The starting design is a nanobody (VHH) set against a cupin from Pandoraea, where it covers a short helix and the strands and loops beside it.

Target sequence: MTASSTPSLITFAPAQAGEAIFDHPAEARRVSGNPQRVTRPFYTDALGEFDCGEWTCEPGAWCIAFGPHRQEYFSIIEGRIRISDLEGNASEFGPGDACVIPAGFEGVFEVVEPVRKHFVMFERKAT

Starting nanobody: EVQLVESGGGLVQAGGSLRLSCVASGIDVRKVWMAWYRQPPGNERDWVATIVIEFSGYADSVKGRFTVSRDNAKNTLYLQMNSLEPEDTATYYCWDYKNDIWGQGTLVTVSS

Predicted complex (target, then binder):
Amino acid sequence: MTASSTPSLITFAPAQAGEAIFDHPAEARRVSGNPQRVTRPFYTDALGEFDCGEWTCEPGAWCIAFGPHRQEYFSIIEGRIRISDLEGNASEFGPGDACVIPAGFEGVFEVVEPVRKHFVMFERKAT
Amino acid sequence: EVQLVESGGGLVQAGGSLRLSCVASGIDVRKVWMAWYRQPPGNERDWVATIVIEFSGYADSVKGRFTVSRDNAKNTLYLQMNSLEPEDTATYYCWDYKNDIWGQGTLVTVSS
Repeated sequence: MTASSTPSLITFAPAQAGEAIFDHPAEARRVSGNPQRVTRPFYTDALGEFDCGEWTCEPGAWCIAFGPHRQEYFSIIEGRIRISDLEGNASEFGPGDACVIPAGFEGVFEVVEPVRKHFVMFERKAT
Repeated sequence: EVQLVESGGGLVQAGGSLRLSCVASGIDVRKVWMAWYRQPPGNERDWVATIVIEFSGYADSVKGRFTVSRDNAKNTLYLQMNSLEPEDTATYYCWDYKNDIWGQGTLVTVSS
């Protein structure tokens, strides 16, 4: 694009997805099952601070702990999840629901029904 | 200020049982992510079991034989080890994820 310096929109159309990344929760974090997770990246900024895409996961549960500079927004497209904090407060999310996992959050992420979500992960890398 | 003290290790014959304790001070075991690890002689530390809230998870090598639990009144984490095998011989440590604090360890020796 030599005529313009304005970046193009990146839509969440299947053809614009990056190559799928397959993984599983780390063994020491698992508390139920060993679910396969699939990430379809759509956009990552130059510094790797803003990372978004589509994510799917089989049923299972694992511990999560976000560092002081990492947070995630997501919206559920299909399926159902439950997130518990370390005090035992649990919230469920199904299609059409959205959530922010704030920096410093600790708890358990559980996939109750096979899930598909759109996510944005933000992690400040400055300094 | 935060301390974890393991106890309950010893010599046991194969097929036997032991219960390890991890007494915590300076933290509340109800509100933490805690785990048991073990270090076999001459080897790296391996994950054994995790307890967080009502959830517990286990390494495949110990599933069905080991059970993690806590006694909130005593601020203590337990590891019940049944059907012990010589391969379970190791120094066992408890670990507090949030503070990255380890206990001193307790040695378990399982004889044939």

Numbering runs sequentially along each chain, not by an antibody scheme. In the nanobody's CDR2, V52, I53 and F55 rest on a patch formed by target V31, C63, S84, L86 and V108, while T50 hydrogen-bonds to the backbone of target A28. Framework W47 lies against target E27 and A28, and CDR1's W33 against R29 and C63. In CDR3, Y97 meets target A65 and K98 forms a salt bridge with E106.

All structures and outcomes here are computed predictions, plausible but unconfirmed by experiment. Each variant is compared with its parent, the best design up to that point.

## Variant 1: S56T

The nanobody's S56, in CDR2, only grazes target V31. With threonine here, predicted binding is essentially unchanged. The contact stays just as faint, so the extra methyl group seems to find nothing to hold. The starting design remains the parent.

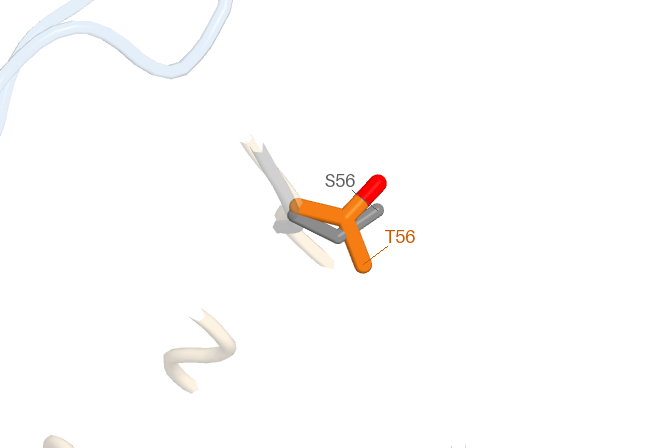
S56T, with no target residue near enough to draw; close-ups show the old side chain in gray, the new in orange and target residues in blue. In every panel, a dashed line is a polar contact in that particular model; only those that persist from model to model count as bonds in the text.

## Variant 2: G57A

G57 in CDR2 brushes the target loop at R30 and V31. Alanine brings a large predicted loss and is dropped. The model cannot place this variant reliably. Even a methyl group may crowd the site, or the backbone may need a shape that only glycine adopts easily.

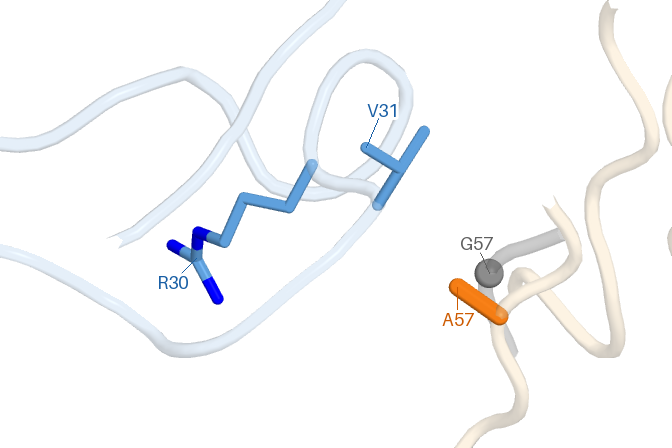
G57A beside target R30 and V31.

## Variant 3: V32A

V32 in CDR1 has no lasting contact with the target. Shortening it to alanine is predicted to improve binding, and this variant becomes the parent. A32 makes no stable contact either, so any benefit is probably indirect, perhaps in how the loop positions neighboring W33.

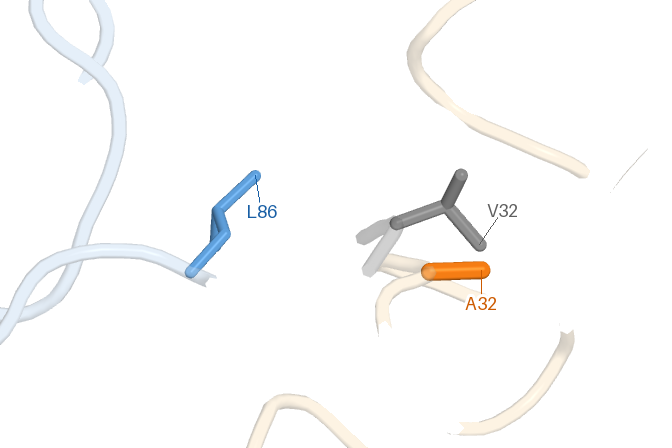
V32A with target L86.

## Variant 4: K98W

K98 in CDR3 pairs its positive charge with target E106. With tryptophan, the modelled interaction gets much weaker, and lysine stays. No dependable pose emerges. The substitution removes a charge and adds a bulky, rigid ring system, and either could contribute.

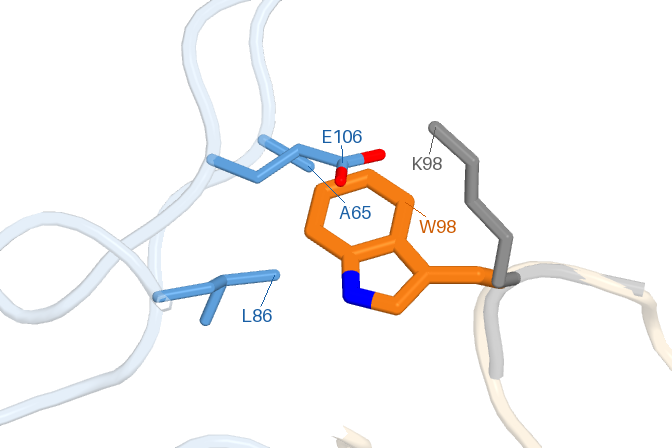
K98W overlaid on the parent's pose, with target A65, L86 and E106.

## Variant 5: A59K

A59 in CDR2 lies at the fringe of target E27. Lysine leaves predicted binding about level and is not kept. It does form a salt bridge with E27, but an exposed ion pair often gains little more than it costs in lost hydration and side-chain freedom.

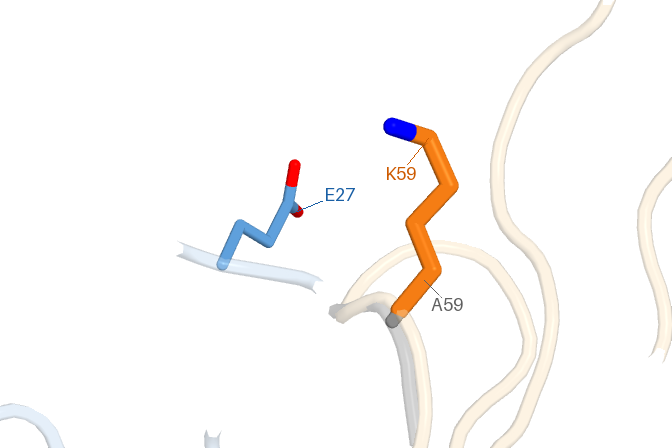
A59K next to target E27.

## Variant 6: S56T

This substitution now goes into the parent carrying A32, where S56 still skims target V31. The result is a predicted loss, so serine stays. T56 makes the same marginal contact, which leaves the loss unexplained. A substitution that is neutral in one background need not be neutral in another.

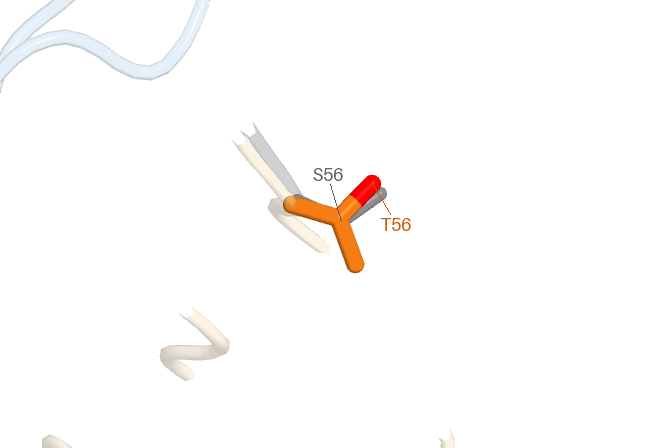
S56T in the A32 background, with no target residue within drawing range.

## Variant 7: F55L

The ring of F55 in CDR2 lies against target V31 and V108. Leucine is predicted to impair binding severely and is discarded. It still reaches both valines, so greasy contact alone appears insufficient. The broad, flat ring probably fills this surface better than a branched chain.

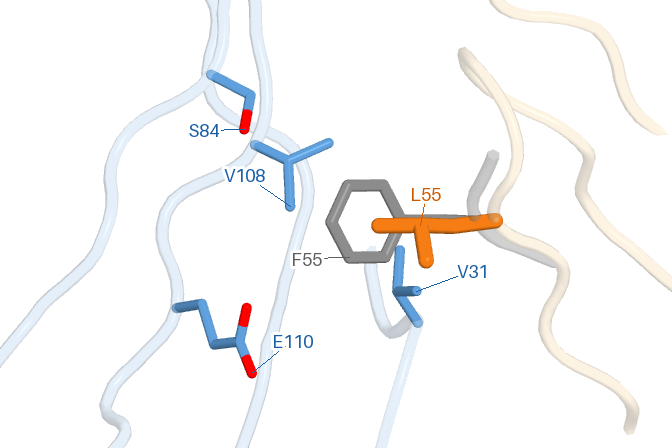
F55L among target V31, S84, V108 and E110.

## Variant 8: A59R

The nanobody's A59, only lightly in contact with target E27, now becomes arginine. The modelled interaction holds roughly steady, and the parent stands. R59 merely grazes E27. Since neither lysine nor arginine helps, a positive charge here seems to offer little.

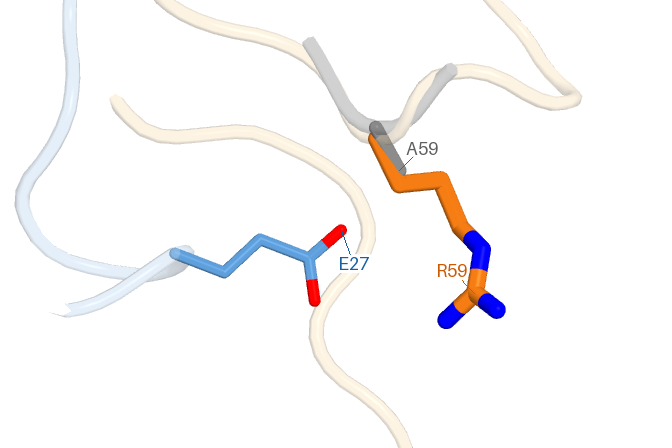
A59R next to target E27.

## Variant 9: T50F

T50 in CDR2 hydrogen-bonds to the backbone of target A28, in the short helix. Predicted binding is far weaker with phenylalanine, which is set aside. The variant has no well-defined pose. Its ring cannot replace the hydroxyl's bond and is probably too large for the space.

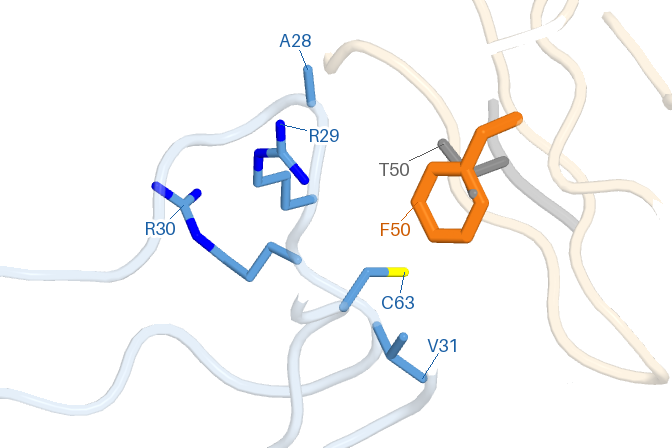
T50F with target A28, R29, R30, V31 and C63.

## Variant 10: T50R

Arginine takes the place of the same threonine, the partner of target A28's backbone. This too is a large predicted loss, and T50 is retained. Yet R50 presses against A28 and R30 and hydrogen-bonds to both backbones. Hydrogen bonding is evidently not enough, and the two substitutions together suggest that the site needs a small side chain.

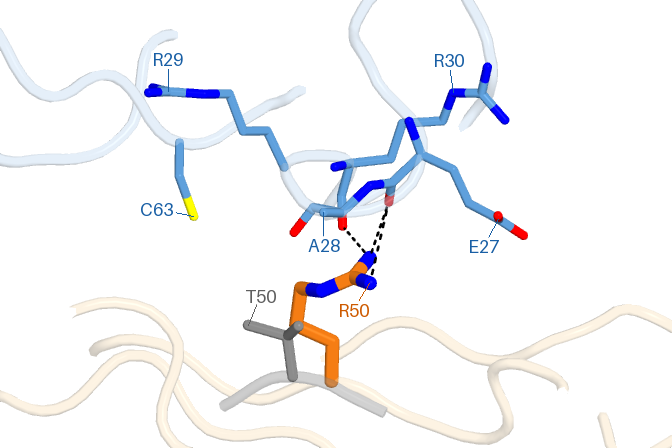
T50R with target E27, A28, R29, R30 and C63.

## Variant 11: F55S

The nanobody's F55, which covers target V31 and V108, is cut back to serine. The modelled interaction weakens sharply, so the parent is unchanged. The model finds no trustworthy placement, likely because a tiny polar side chain leaves the valines uncovered.

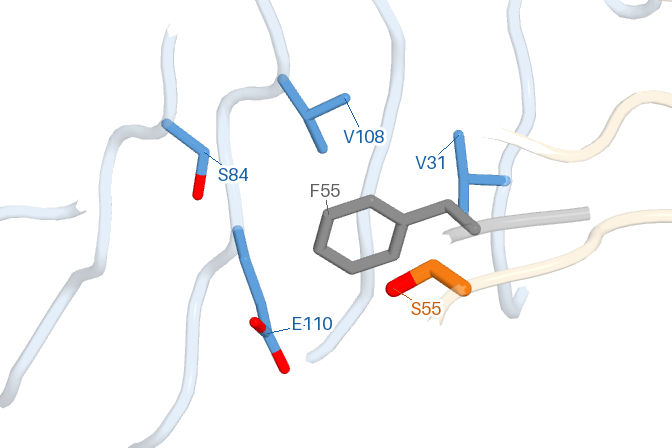
F55S among target V31, S84, V108 and E110.

## Variant 12: I53T

In the current parent, I53 of CDR2 leans on target V108. Threonine produces a large predicted loss and is not carried forward. T53 touches L86 instead of V108. It keeps isoleucine's branching but is shorter and polar, which probably suits this hydrophobic patch poorly.

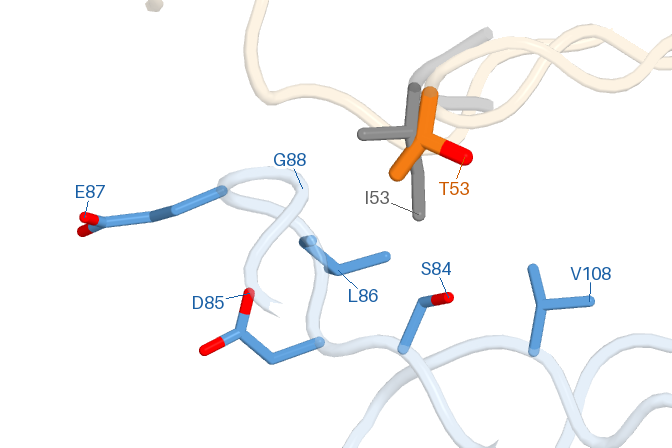
I53T with target S84, D85, L86, E87, G88 and V108.

## Variant 13: Y97H

Y97 in CDR3 rests against target A65. With histidine, predicted binding is stronger, and the new parent carries V32A+Y97H. H97 hydrogen-bonds to target E106, the nanobody's W33 gains contact with target I64, and the salt bridge from K98 to E106 disappears. The smaller polar ring may serve E106 better while letting W33 settle in. That the bridge can go also hints that bulk was part of the trouble with K98W.

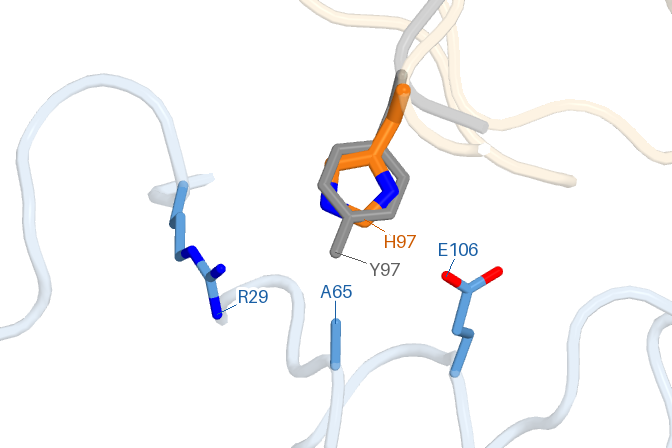
Y97H with target R29, A65 and E106.

## Variant 14: F55N

Asparagine replaces the F55 ring that spans target V31 and V108. It is predicted to impair binding greatly, and phenylalanine remains. No convincing pose is found. An amide is flat but small and polar, and together with leucine and serine it points to a need for a large hydrophobic face.

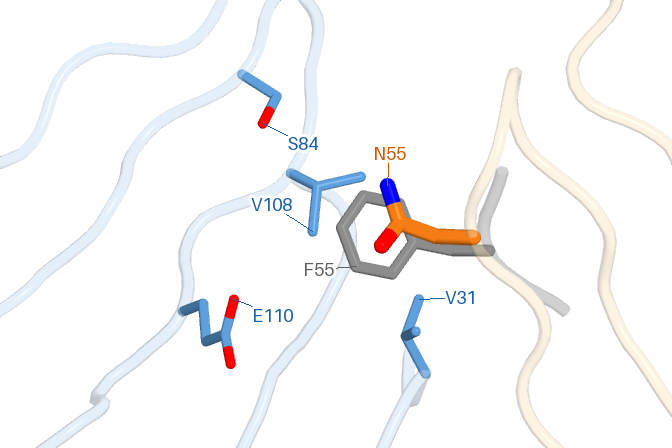
F55N among target V31, S84, V108 and E110.

## Variant 15: K31N

K31 in CDR1 lies along target E87 and forms a salt bridge with it. Asparagine gives a predicted gain and joins V32A+Y97H in the parent. N31 only brushes target L86, E87 and G88, so the contacts do not account for the gain. A short polar residue may simply sit more comfortably beside this loop.

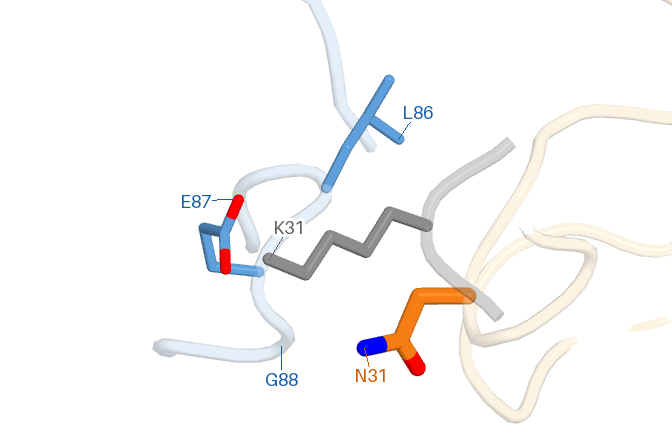
K31N beside target L86, E87 and G88.

## Variant 16: N31L

The newly placed N31, in light contact with target L86, E87 and G88, is changed to leucine. The modelled interaction gets weaker, so asparagine is kept. L31 sits against E87, setting a nonpolar group beside a charge. Both lysine and leucine lean on E87 and trail asparagine, suggesting that closer contact there is no advantage.

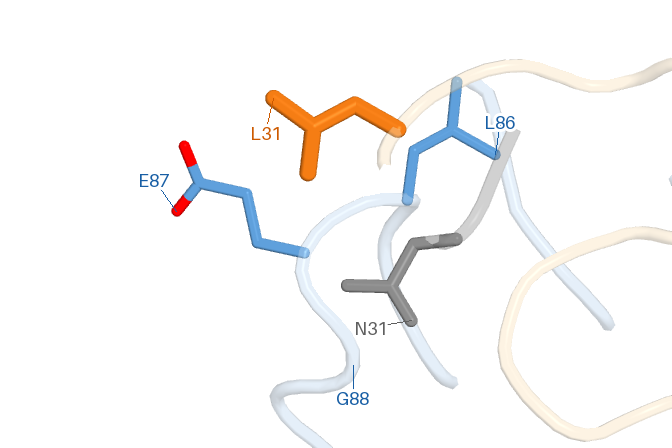
N31L beside target L86, E87 and G88.

## Variant 17: W33D

W33 in CDR1 now spreads across target R29, C63, I64 and A65. Predicted binding is much weaker with aspartate, and the variant is dropped. D33 forms a salt bridge with R29, and its neighbors rearrange. The nanobody's N31 hydrogen-bonds to the backbone of target L86, I53 meets target D85, and H97 trades its bond to E106 for contact with R29. These additions apparently cannot replace the broad indole surface and the lost bond.

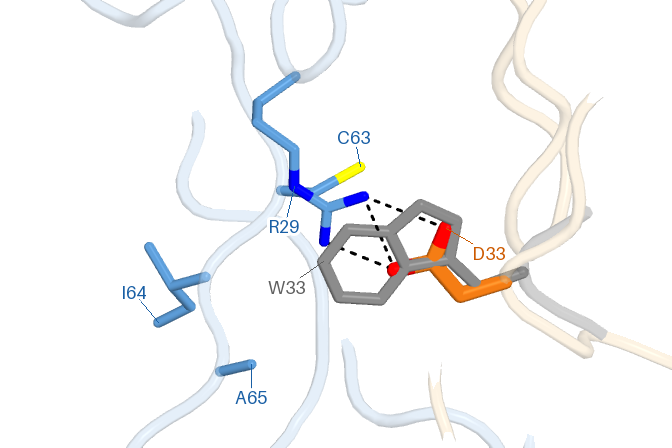
W33D with target R29, C63, I64 and A65.

## Variant 18: G57I

G57 of the nanobody, which skims target R30 and V31, becomes isoleucine. A large predicted loss follows, and glycine stays. I57 contacts target R29, R30 and V31. Elsewhere, N31 settles against target L86 and hydrogen-bonds to its backbone, and K98 touches target E106. Given the result with alanine, these contacts may reflect a fit forced to shift around a side chain.

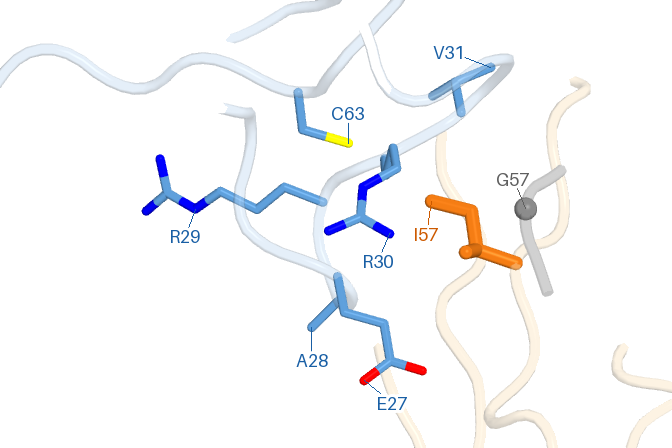
G57I with target E27, A28, R29, R30, V31 and C63.

## Variant 19: G57E

Glutamate goes in at the same glycine, alongside target R30 and V31. The modelled interaction again gets far weaker, and the parent stands. E57 lies against both residues without forming a salt bridge to R30. Small, hydrophobic and charged replacements all fare badly, which implicates space or backbone shape more than side-chain chemistry.

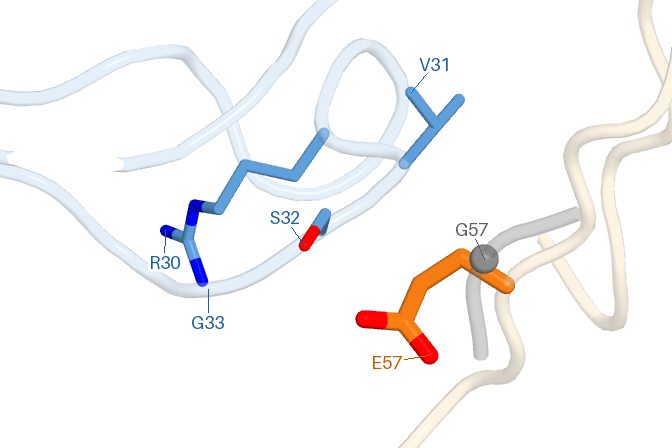
G57E with target R30, V31, S32 and G33.

## What this target wants

The best design is variant 15, carrying K31N+V32A+Y97H. Its predicted binding is far stronger than that of the start, and its interface is modelled with confidence.

Final nanobody: EVQLVESGGGLVQAGGSLRLSCVASGIDVRNAWMAWYRQPPGNERDWVATIVIEFSGYADSVKGRFTVSRDNAKNTLYLQMNSLEPEDTATYYCWDHKNDIWGQGTLVTVSS

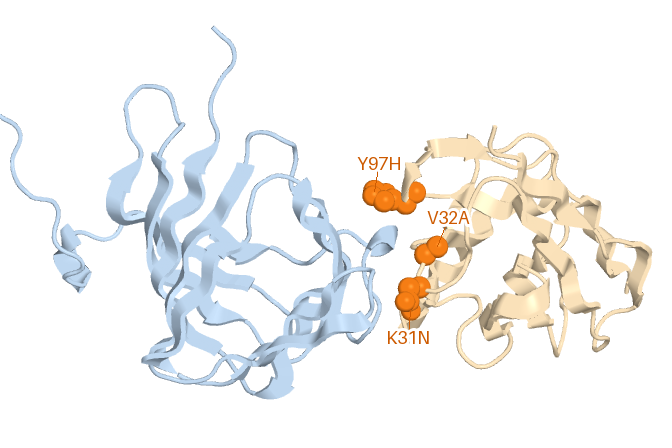
The final complex, with the target in pale blue, the nanobody in pale orange and the substituted side chains as orange spheres.

The predictions favor a hydrophobic core on the nanobody: tryptophan at 33 across target R29 and C63 to A65, isoleucine at 53 against S84, L86 and V108, and phenylalanine at 55 over V31 and V108. W47 and V52 also contribute contacts, though neither was varied. Around this core, they favor compact hydrogen-bonding residues, with threonine at 50 for the backbone of target A28 and histidine at 97 for target E106. In CDR1, asparagine at 31 and alanine at 32 are preferred despite making little contact.

The predictions argue against shrinking the core residues or making them polar, replacing G57, putting large side chains at 50, or placing tryptophan at 98. Positions 56 and 59 yield no gain from the substitutions tried. Salt bridges to the target's surface charges are a poor guide here, and the modelled interaction appears to depend more on side chains whose size and shape fit the site.